# Fitting an antibody to a transferase hexapeptide protein

A tyrosine on a helix, flanked by an arginine, a tryptophan and a histidine, marks this site on the target, a transferase hexapeptide (six repeat-containing) protein. The binder is an antibody Fv. Every structure and outcome here is a computer prediction, and no binding has been measured.

Target sequence: MRQRLAEAVQRLRWYRFHLSGYDIHPSCELERGLNLDRYHPQGIHVGAHTILTSRVTILSHKLIPRRSLGRYDGEKVHTYIGEWCVIGIGAVVMGGVRIGDQCVIGSGAVVTKDVPSRSIVAGNPARIVRENIEMEGIRL

Starting antibody: VH: EVQLVQSGAEVKKPGSSVKVSCKASGYTFDDQLIHWVRQAPGQGLEWIGEIFPWFGLTKYNQKFKDRATLTVDKSTSTAYMELSSLRSEDTAVYYCARTDVSRPPRGLDVWGQGTLVTVSS VL: DIQMTQSPSSVSASVGDRVTITCKASQSIDDNLAWYQQKPGKSPKLLIYKAGNLESGVPSRFSDSGSGTDFTLTISSLQPEDFATYFCQQYYDNSLTFGGGTKVEIK

Predicted structure:
Amino acid sequence: MRQRLAEAVQRLRWYRFHLSGYDIHPSCELERGLNLDRYHPQGIHVGAHTILTSRVTILSHKLIPRRSLGRYDGEKVHTYIGEWCVIGIGAVVMGGVRIGDQCVIGSGAVVTKDVPSRSIVAGNPARIVRENIEMEGIRL
Amino acid sequence: EVQLVQSGAEVKKPGSSVKVSCKASGYTFDDQLIHWVRQAPGQGLEWIGEIFPWFGLTKYNQKFKDRATLTVDKSTSTAYMELSSLRSEDTAVYYCARTDVSRPPRGLDVWGQGTLVTVSS
Amino acid sequence: DIQMTQSPSSVSASVGDRVTITCKASQSIDDNLAWYQQKPGKSPKLLIYKAGNLESGVPSRFSDSGSGTDFTLTISSLQPEDFATYFCQQYYDNSLTFGGGTKVEIK
């Protein structure tokens, strides 16, 4: 009963993001309070079995000041998170970043650069803490 | 093999309704989106709406939202499209098609064979 | 709604010809474009998705190019089985829209 209800909640969250244009694999676990870029939803790509924990922020655009023209331009970019990743509570993934498969992004991390597959990163700006991890059975 | 098999051709009078069925096989029906698209004779393709079978949740093309109803029967893996208040301009072939949400990007990768609906007095 | 303008509406060609079909979106759709082939009396068949990605089983003579607003479908050497109508379709937003179609006919 509880497991079916949890699955139903995940399917509903996925569908609501689908309607808004996000490219999120339906097997992802989506916690509450996600801040996914609304300017360019189509620029957010999340692979199968990835967990987006509470209050994660993912951006898919950059602001470009055009001081001589008196405005800001929005550059639409594409941000990728691979399969079997864990994106820690409150982490921020900057626009244009590519995170590989089987990565762990520490809680509160600010990811400003690409993350190779099978890496643990943490901090602001995020740095690689561990490489060549095995997601199977890892204690997180 | 993934297949979508639709119900047979229908002839309808103006003002009536039609309900077209689309039976899916070869995949997990509840997890994949079903779209409905029509094509009038000699014309292009026009999207009617989508349904997410898990919840029966729908999104409609604004043009059709007052007349079209998309439903599913999960126990038989069958999607339905009902169009009411038919007019002669609703004469078309009606297709169901699947978006495989496990494959980015999302195109309509499997189509039913089509159902001709003819509306004439 | 994002409008898709497809041209030409028809083209007459011979076997072996190079055929190019264009599709223009009313706003940027990034690479969220699909191409379909439809033969008379048949349902459409997906050829290319996410601009540049051939669906499994589609011959390599089919290709596309473009991003943003301007896209082309190219058949490098037309074969007898390629005489059909071709449609582009955007899926950048939740309201799918199709181009008007291009009929490729035997000369």

Numbering runs sequentially along each chain. Antibody residues are marked heavy or light, and all others belong to the target. Each round compares one swap with the parent sequence, the best design so far.

## Around target Leu19

Round 1. What happens on changing light asparagine 94 to phenylalanine?

Prediction: The modelled interface deteriorates sharply. Light Asn94 rests on Leu19 and hydrogen bonds to its backbone, whereas the variant cannot be placed reliably on the target. The rigid ring may be too bulky here.

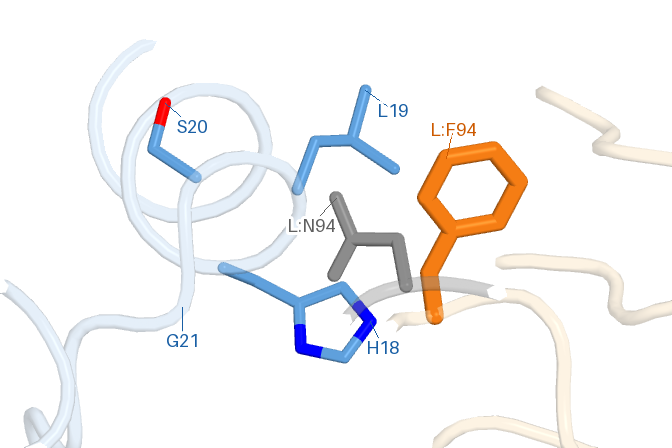
Light asparagine 94 (gray) to phenylalanine (orange), with target His18, Leu19, Ser20 and Gly21 in blue. Throughout, dashed lines are the polar contacts of just the one model drawn; only those that persist from model to model count as bonds in the text.

Round 2. How does heavy leucine 57 to arginine fare?

Prediction: A large deterioration follows. Heavy Leu57 lies against Tyr15, but with arginine no dependable complex emerges. A long, charged side chain probably suits this nonpolar contact poorly.

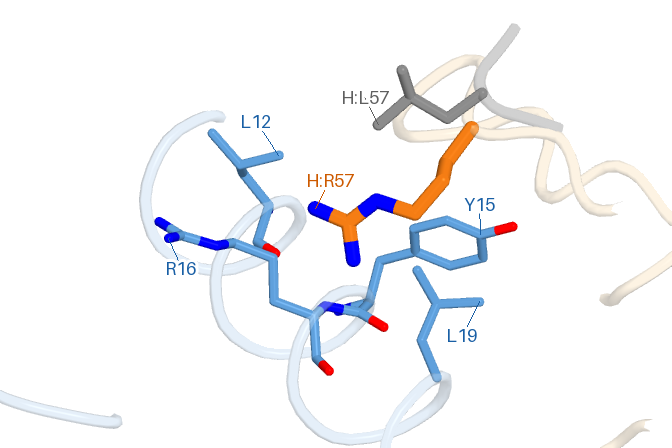
Heavy leucine 57 to arginine, overlaid on the parent's pose near target Leu12, Tyr15, Arg16 and Leu19.

## Heavy CDR2 and the target helix

Round 3. What comes of heavy phenylalanine 52 to tyrosine?

Prediction: The modelled interface improves, and the swap enters the parent sequence. The old ring packs against Arg11, Trp14 and Tyr15. The new one keeps the aromatic neighbours and hydrogen bonds to Arg11, so its hydroxyl is the likely benefit. Nearby, the heavy Leu57 backbone gains a hydrogen bond to Tyr15, while heavy Trp54 leaves Ala8.

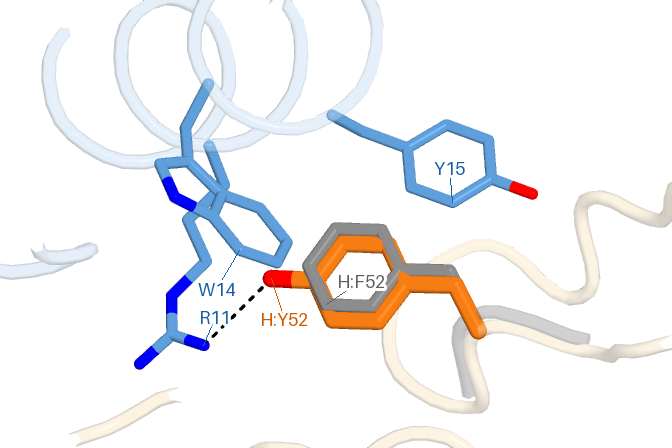
Heavy phenylalanine 52 to tyrosine, beside target Arg11, Trp14 and Tyr15.

Round 4. What does heavy tryptophan 54 to serine do?

Prediction: The interface deteriorates greatly in the model. Tryptophan covers Glu7 and Arg11, while serine only grazes Arg11. Heavy Tyr52 now packs against Arg11 and heavy Leu57 against Leu12, apparently too little to replace a broad ring.

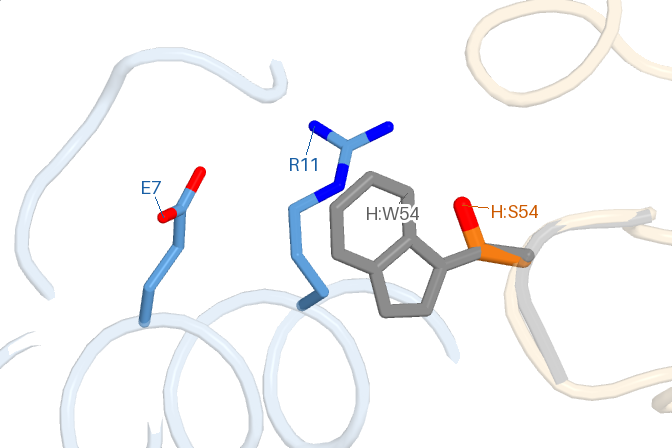
Heavy tryptophan 54 to serine, beside target Glu7 and Arg11.

Round 5. What follows from heavy glutamate 50 to aspartate?

Prediction: The modelled interface deteriorates markedly. Glutamate hydrogen bonds to Tyr15 and His18, but aspartate holds no lasting contact. It has the same charge and is one carbon shorter, which suggests that reach matters. Heavy Ser102 gains contact with His25, but heavy Leu57 loses its bond to Tyr15, heavy Lys59 leaves Leu19, and light Asp30 stops packing against His78.

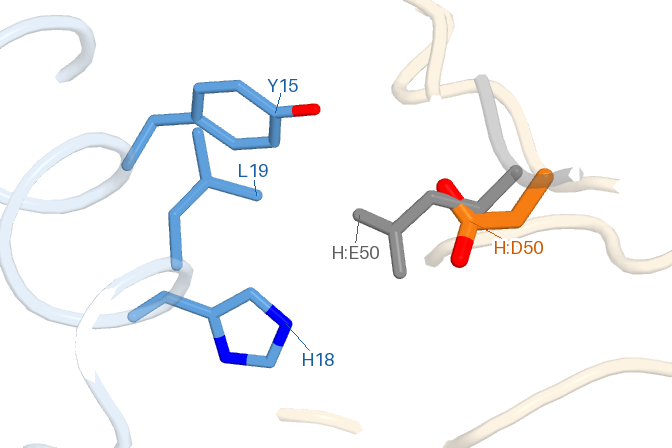
Heavy glutamate 50 to aspartate, near target Tyr15, His18 and Leu19.

Round 6. How does heavy tryptophan 54 to tyrosine compare?

Prediction: Little changes, and the parent sequence stays. Tyrosine still lies against Arg11 and trades Glu7 for Ala8. A smaller aromatic face seems sufficient to cover the arginine.

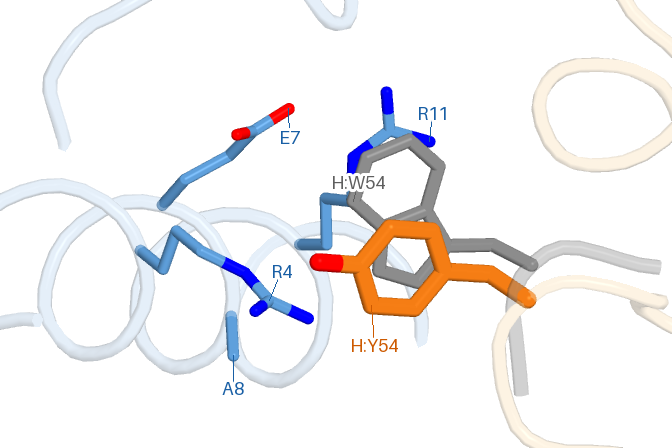
Heavy tryptophan 54 to tyrosine, with target Arg4, Glu7, Ala8 and Arg11.

Round 7. What is the effect of heavy tyrosine 52 to leucine?

Prediction: The modelled interface deteriorates severely. Tyrosine bonds to Arg11 and nestles against Trp14 and Tyr15, while leucine leaves the docking uncertain. Since phenylalanine also supports a complex, the missing ring is probably the main cost.

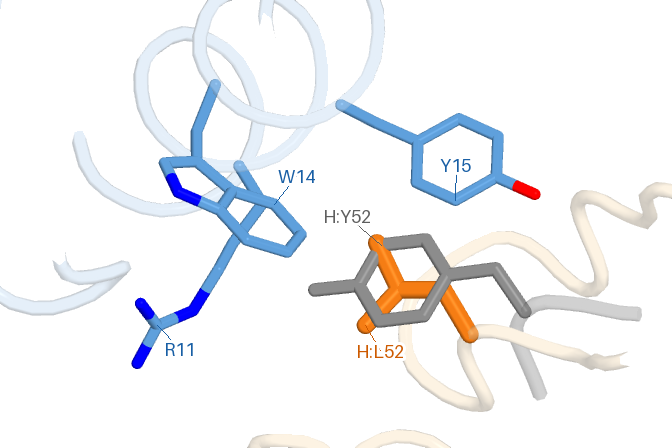
Heavy tyrosine 52 to leucine, near target Arg11, Trp14 and Tyr15.

Round 8. What about heavy proline 53 to alanine?

Prediction: This swap brings a steep deterioration. The proline has no persistent contact with the target, yet without it the antibody finds no reliable position. Contacts do not explain this, though proline may hold the loop in shape for its aromatic neighbours.

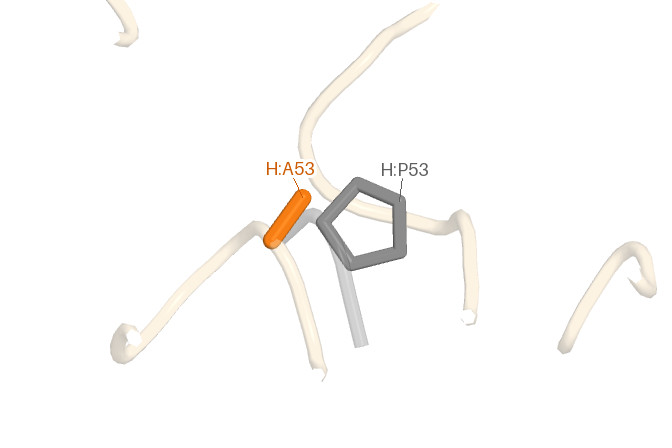
Heavy proline 53 to alanine, with no target residue near enough to draw.

Round 9. How does heavy phenylalanine 55 to tryptophan fare?

Prediction: The modelled interface holds level, so phenylalanine remains. Either ring sits against Ala8, Arg11 and Leu12. Tryptophan adds a hydrogen bond to the Ala8 backbone, and heavy Trp54 regains Ala8, but heavy Leu57 loses its bond to Tyr15. These shifts may cancel out.

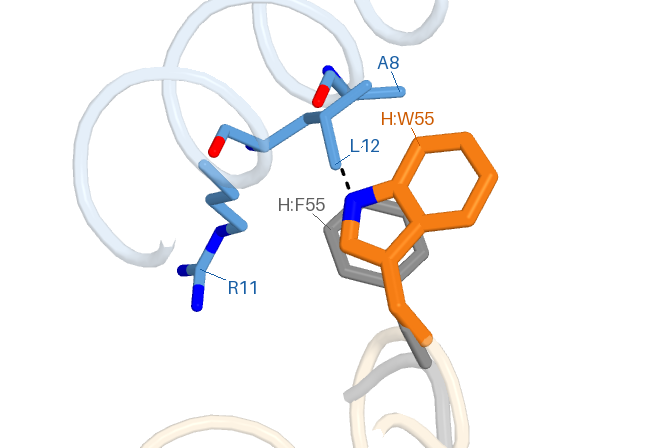
Heavy phenylalanine 55 to tryptophan, beside target Ala8, Arg11 and Leu12.

## Around target Arg11 and Trp14

Round 10. What comes of heavy aspartate 31 to tyrosine?

Prediction: The modelled interface deteriorates substantially. A salt bridge with Arg11 gives way to a hydrogen bond with Glu7 and packing against Glu7 and Arg11. Heavy Leu33 gains packing with Trp14 and heavy Tyr52 with Arg11, while heavy Val101 leaves Trp14 and bonds to His25 through its backbone. The large ring may nudge the antibody into a poorer fit despite the new contacts.

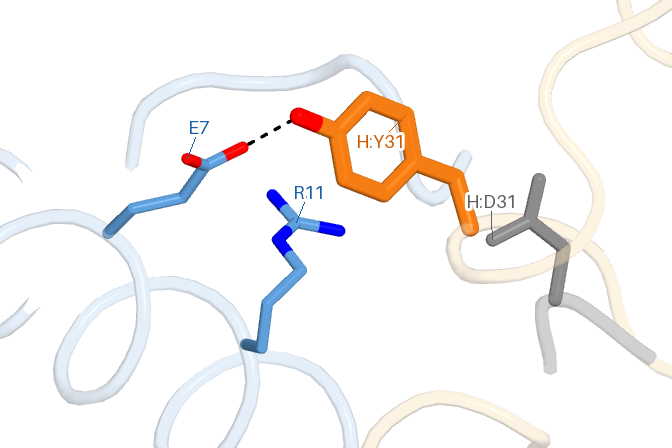
Heavy aspartate 31 to tyrosine, beside target Glu7 and Arg11.

Round 11. What does heavy valine 101 to leucine do?

Prediction: The deterioration is large. Valine, in heavy CDR3, fits against Trp14 and Pro26, but leucine yields no trustworthy arrangement. It is longer and branches farther from the backbone, which this spot may not accommodate.

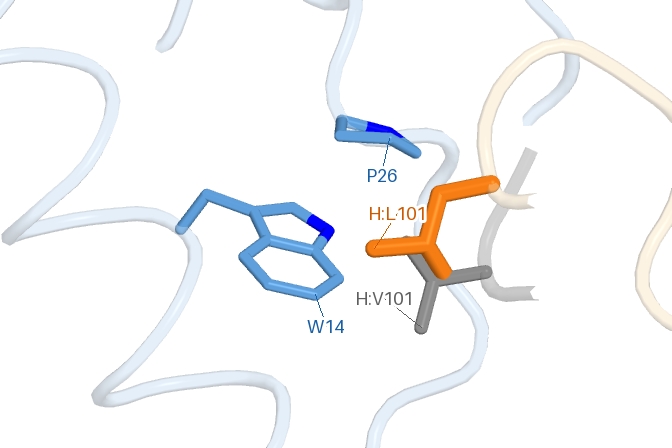
Heavy valine 101 to leucine, near target Trp14 and Pro26.

Round 12. What follows from heavy tryptophan 54 to phenylalanine?

Prediction: The modelled interface is essentially unchanged, and tryptophan is retained. Phenylalanine gives up Glu7 but stays on Arg11. Taken with the serine and tyrosine swaps, this points to a ring over Arg11 as the feature that counts.

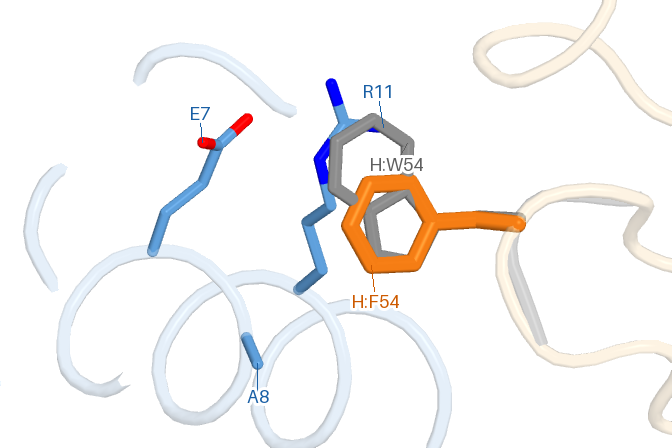
Heavy tryptophan 54 to phenylalanine, with target Glu7, Ala8 and Arg11.

## The light chain loops

Round 13. What happens with light aspartate 30 to glutamine?

Prediction: In the model, the interface deteriorates sharply. This CDR1 aspartate hydrogen bonds to His40 and leans on His78, whereas the glutamine variant has no convincing placement. The histidines may prefer a short, negatively charged partner.

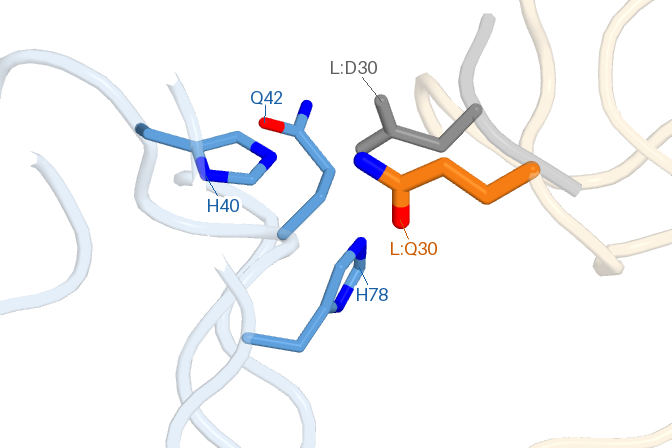
Light aspartate 30 to glutamine, near target His40, Gln42 and His78.

Round 14. What is the effect of light asparagine 94 to isoleucine?

Prediction: This swap improves the modelled interface and is carried forward. In the current parent sequence, the CDR3 asparagine only brushes His18, Leu19 and Gly21. Isoleucine packs against His18 and Leu19, although heavy Leu57 loses its backbone bond to Tyr15. A compact, branched hydrophobic group seems to fit where phenylalanine does not.

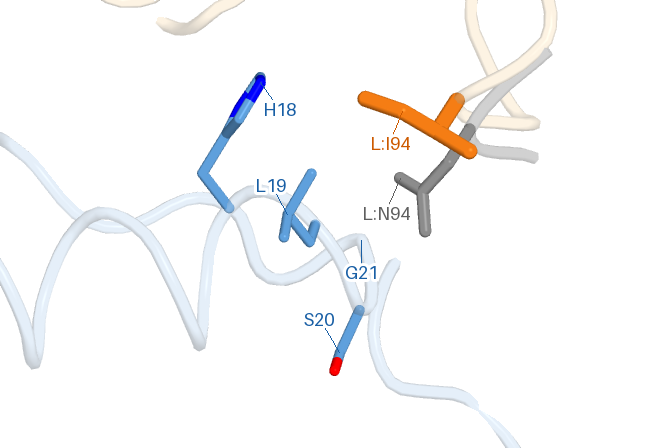
Light asparagine 94 to isoleucine, with target His18, Leu19, Ser20 and Gly21.

## Around the rim of the site

Round 15. How does heavy serine 102 to methionine compare?

Prediction: The modelled interface improves, and methionine joins the parent sequence. This CDR3 position keeps its backbone hydrogen bond to His25 and now also rests on Pro26, whose nonpolar ring plausibly suits a flexible, hydrophobic side chain. Heavy Leu33 gains packing with Tyr15, as does heavy Pro105 with Asp23.

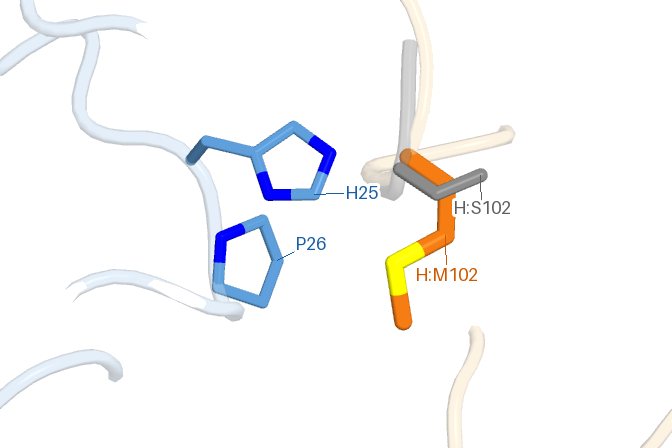
Heavy serine 102 to methionine, beside target His25 and Pro26.

Round 16. What about heavy aspartate 31 to glycine?

Prediction: There is no clear change, so aspartate stays. Glycine gives up the salt bridge and scarcely reaches Arg11, while heavy Met102 adds packing against His25. The bridge thus looks dispensable in this parent sequence, suggesting that tyrosine's trouble at this position is bulk more than lost charge.

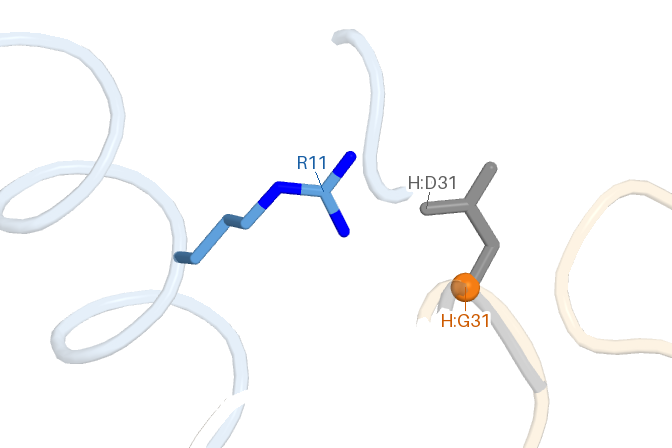
Heavy aspartate 31 to glycine, beside target Arg11.

Round 17. What comes of light isoleucine 94 to valine?

Prediction: The modelled interface stays about the same, and isoleucine is kept. The shorter valine lets go of His18 but still meets Leu19, which may be the more important contact.

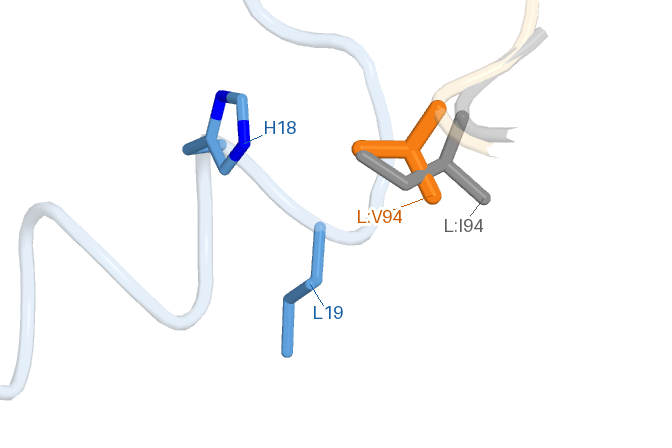
Light isoleucine 94 to valine, beside target His18 and Leu19.

## The whole interface

The best design combines heavy phenylalanine 52 to tyrosine, light asparagine 94 to isoleucine and heavy serine 102 to methionine. Its modelled interface improves greatly on the start and is predicted with confidence.

Final antibody: VH: EVQLVQSGAEVKKPGSSVKVSCKASGYTFDDQLIHWVRQAPGQGLEWIGEIYPWFGLTKYNQKFKDRATLTVDKSTSTAYMELSSLRSEDTAVYYCARTDVMRPPRGLDVWGQGTLVTVSS VL: DIQMTQSPSSVSASVGDRVTITCKASQSIDDNLAWYQQKPGKSPKLLIYKAGNLESGVPSRFSDSGSGTDFTLTISSLQPEDFATYFCQQYYDISLTFGGGTKVEIK

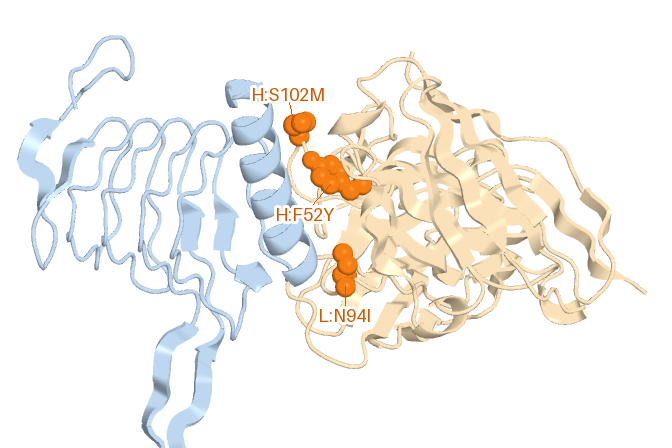
The final complex, with the target pale blue, the antibody pale orange and side chains that differ from the start as orange spheres.

## What the target wants

The predictions favor an aromatic heavy CDR2 laid along the helix bearing Arg11, Trp14 and Tyr15. That means tyrosine at heavy 52, tryptophan, tyrosine or phenylalanine at heavy 54, and phenylalanine or tryptophan at heavy 55, with heavy Pro53 preserved. Heavy Glu50 supplies the reach to bond with Tyr15 and His18, and heavy Leu57 gives Tyr15 a nonpolar neighbour.

Around that core, they favor hydrophobic side chains of matched size: valine at heavy 101 and methionine at heavy 102 by Pro26, and isoleucine or valine at light 94 by Leu19. Light Asp30 suits His40 and His78, while heavy 31 accepts aspartate or glycine.

They argue against large rings at heavy 31 or light 94, losing the ring at heavy 52 or 54, arginine at heavy 57 and glutamine at light 30. Even conservative swaps deserve caution, since a side chain one carbon shorter at heavy 50 or one carbon longer at heavy 101 makes the modelled interface deteriorate sharply.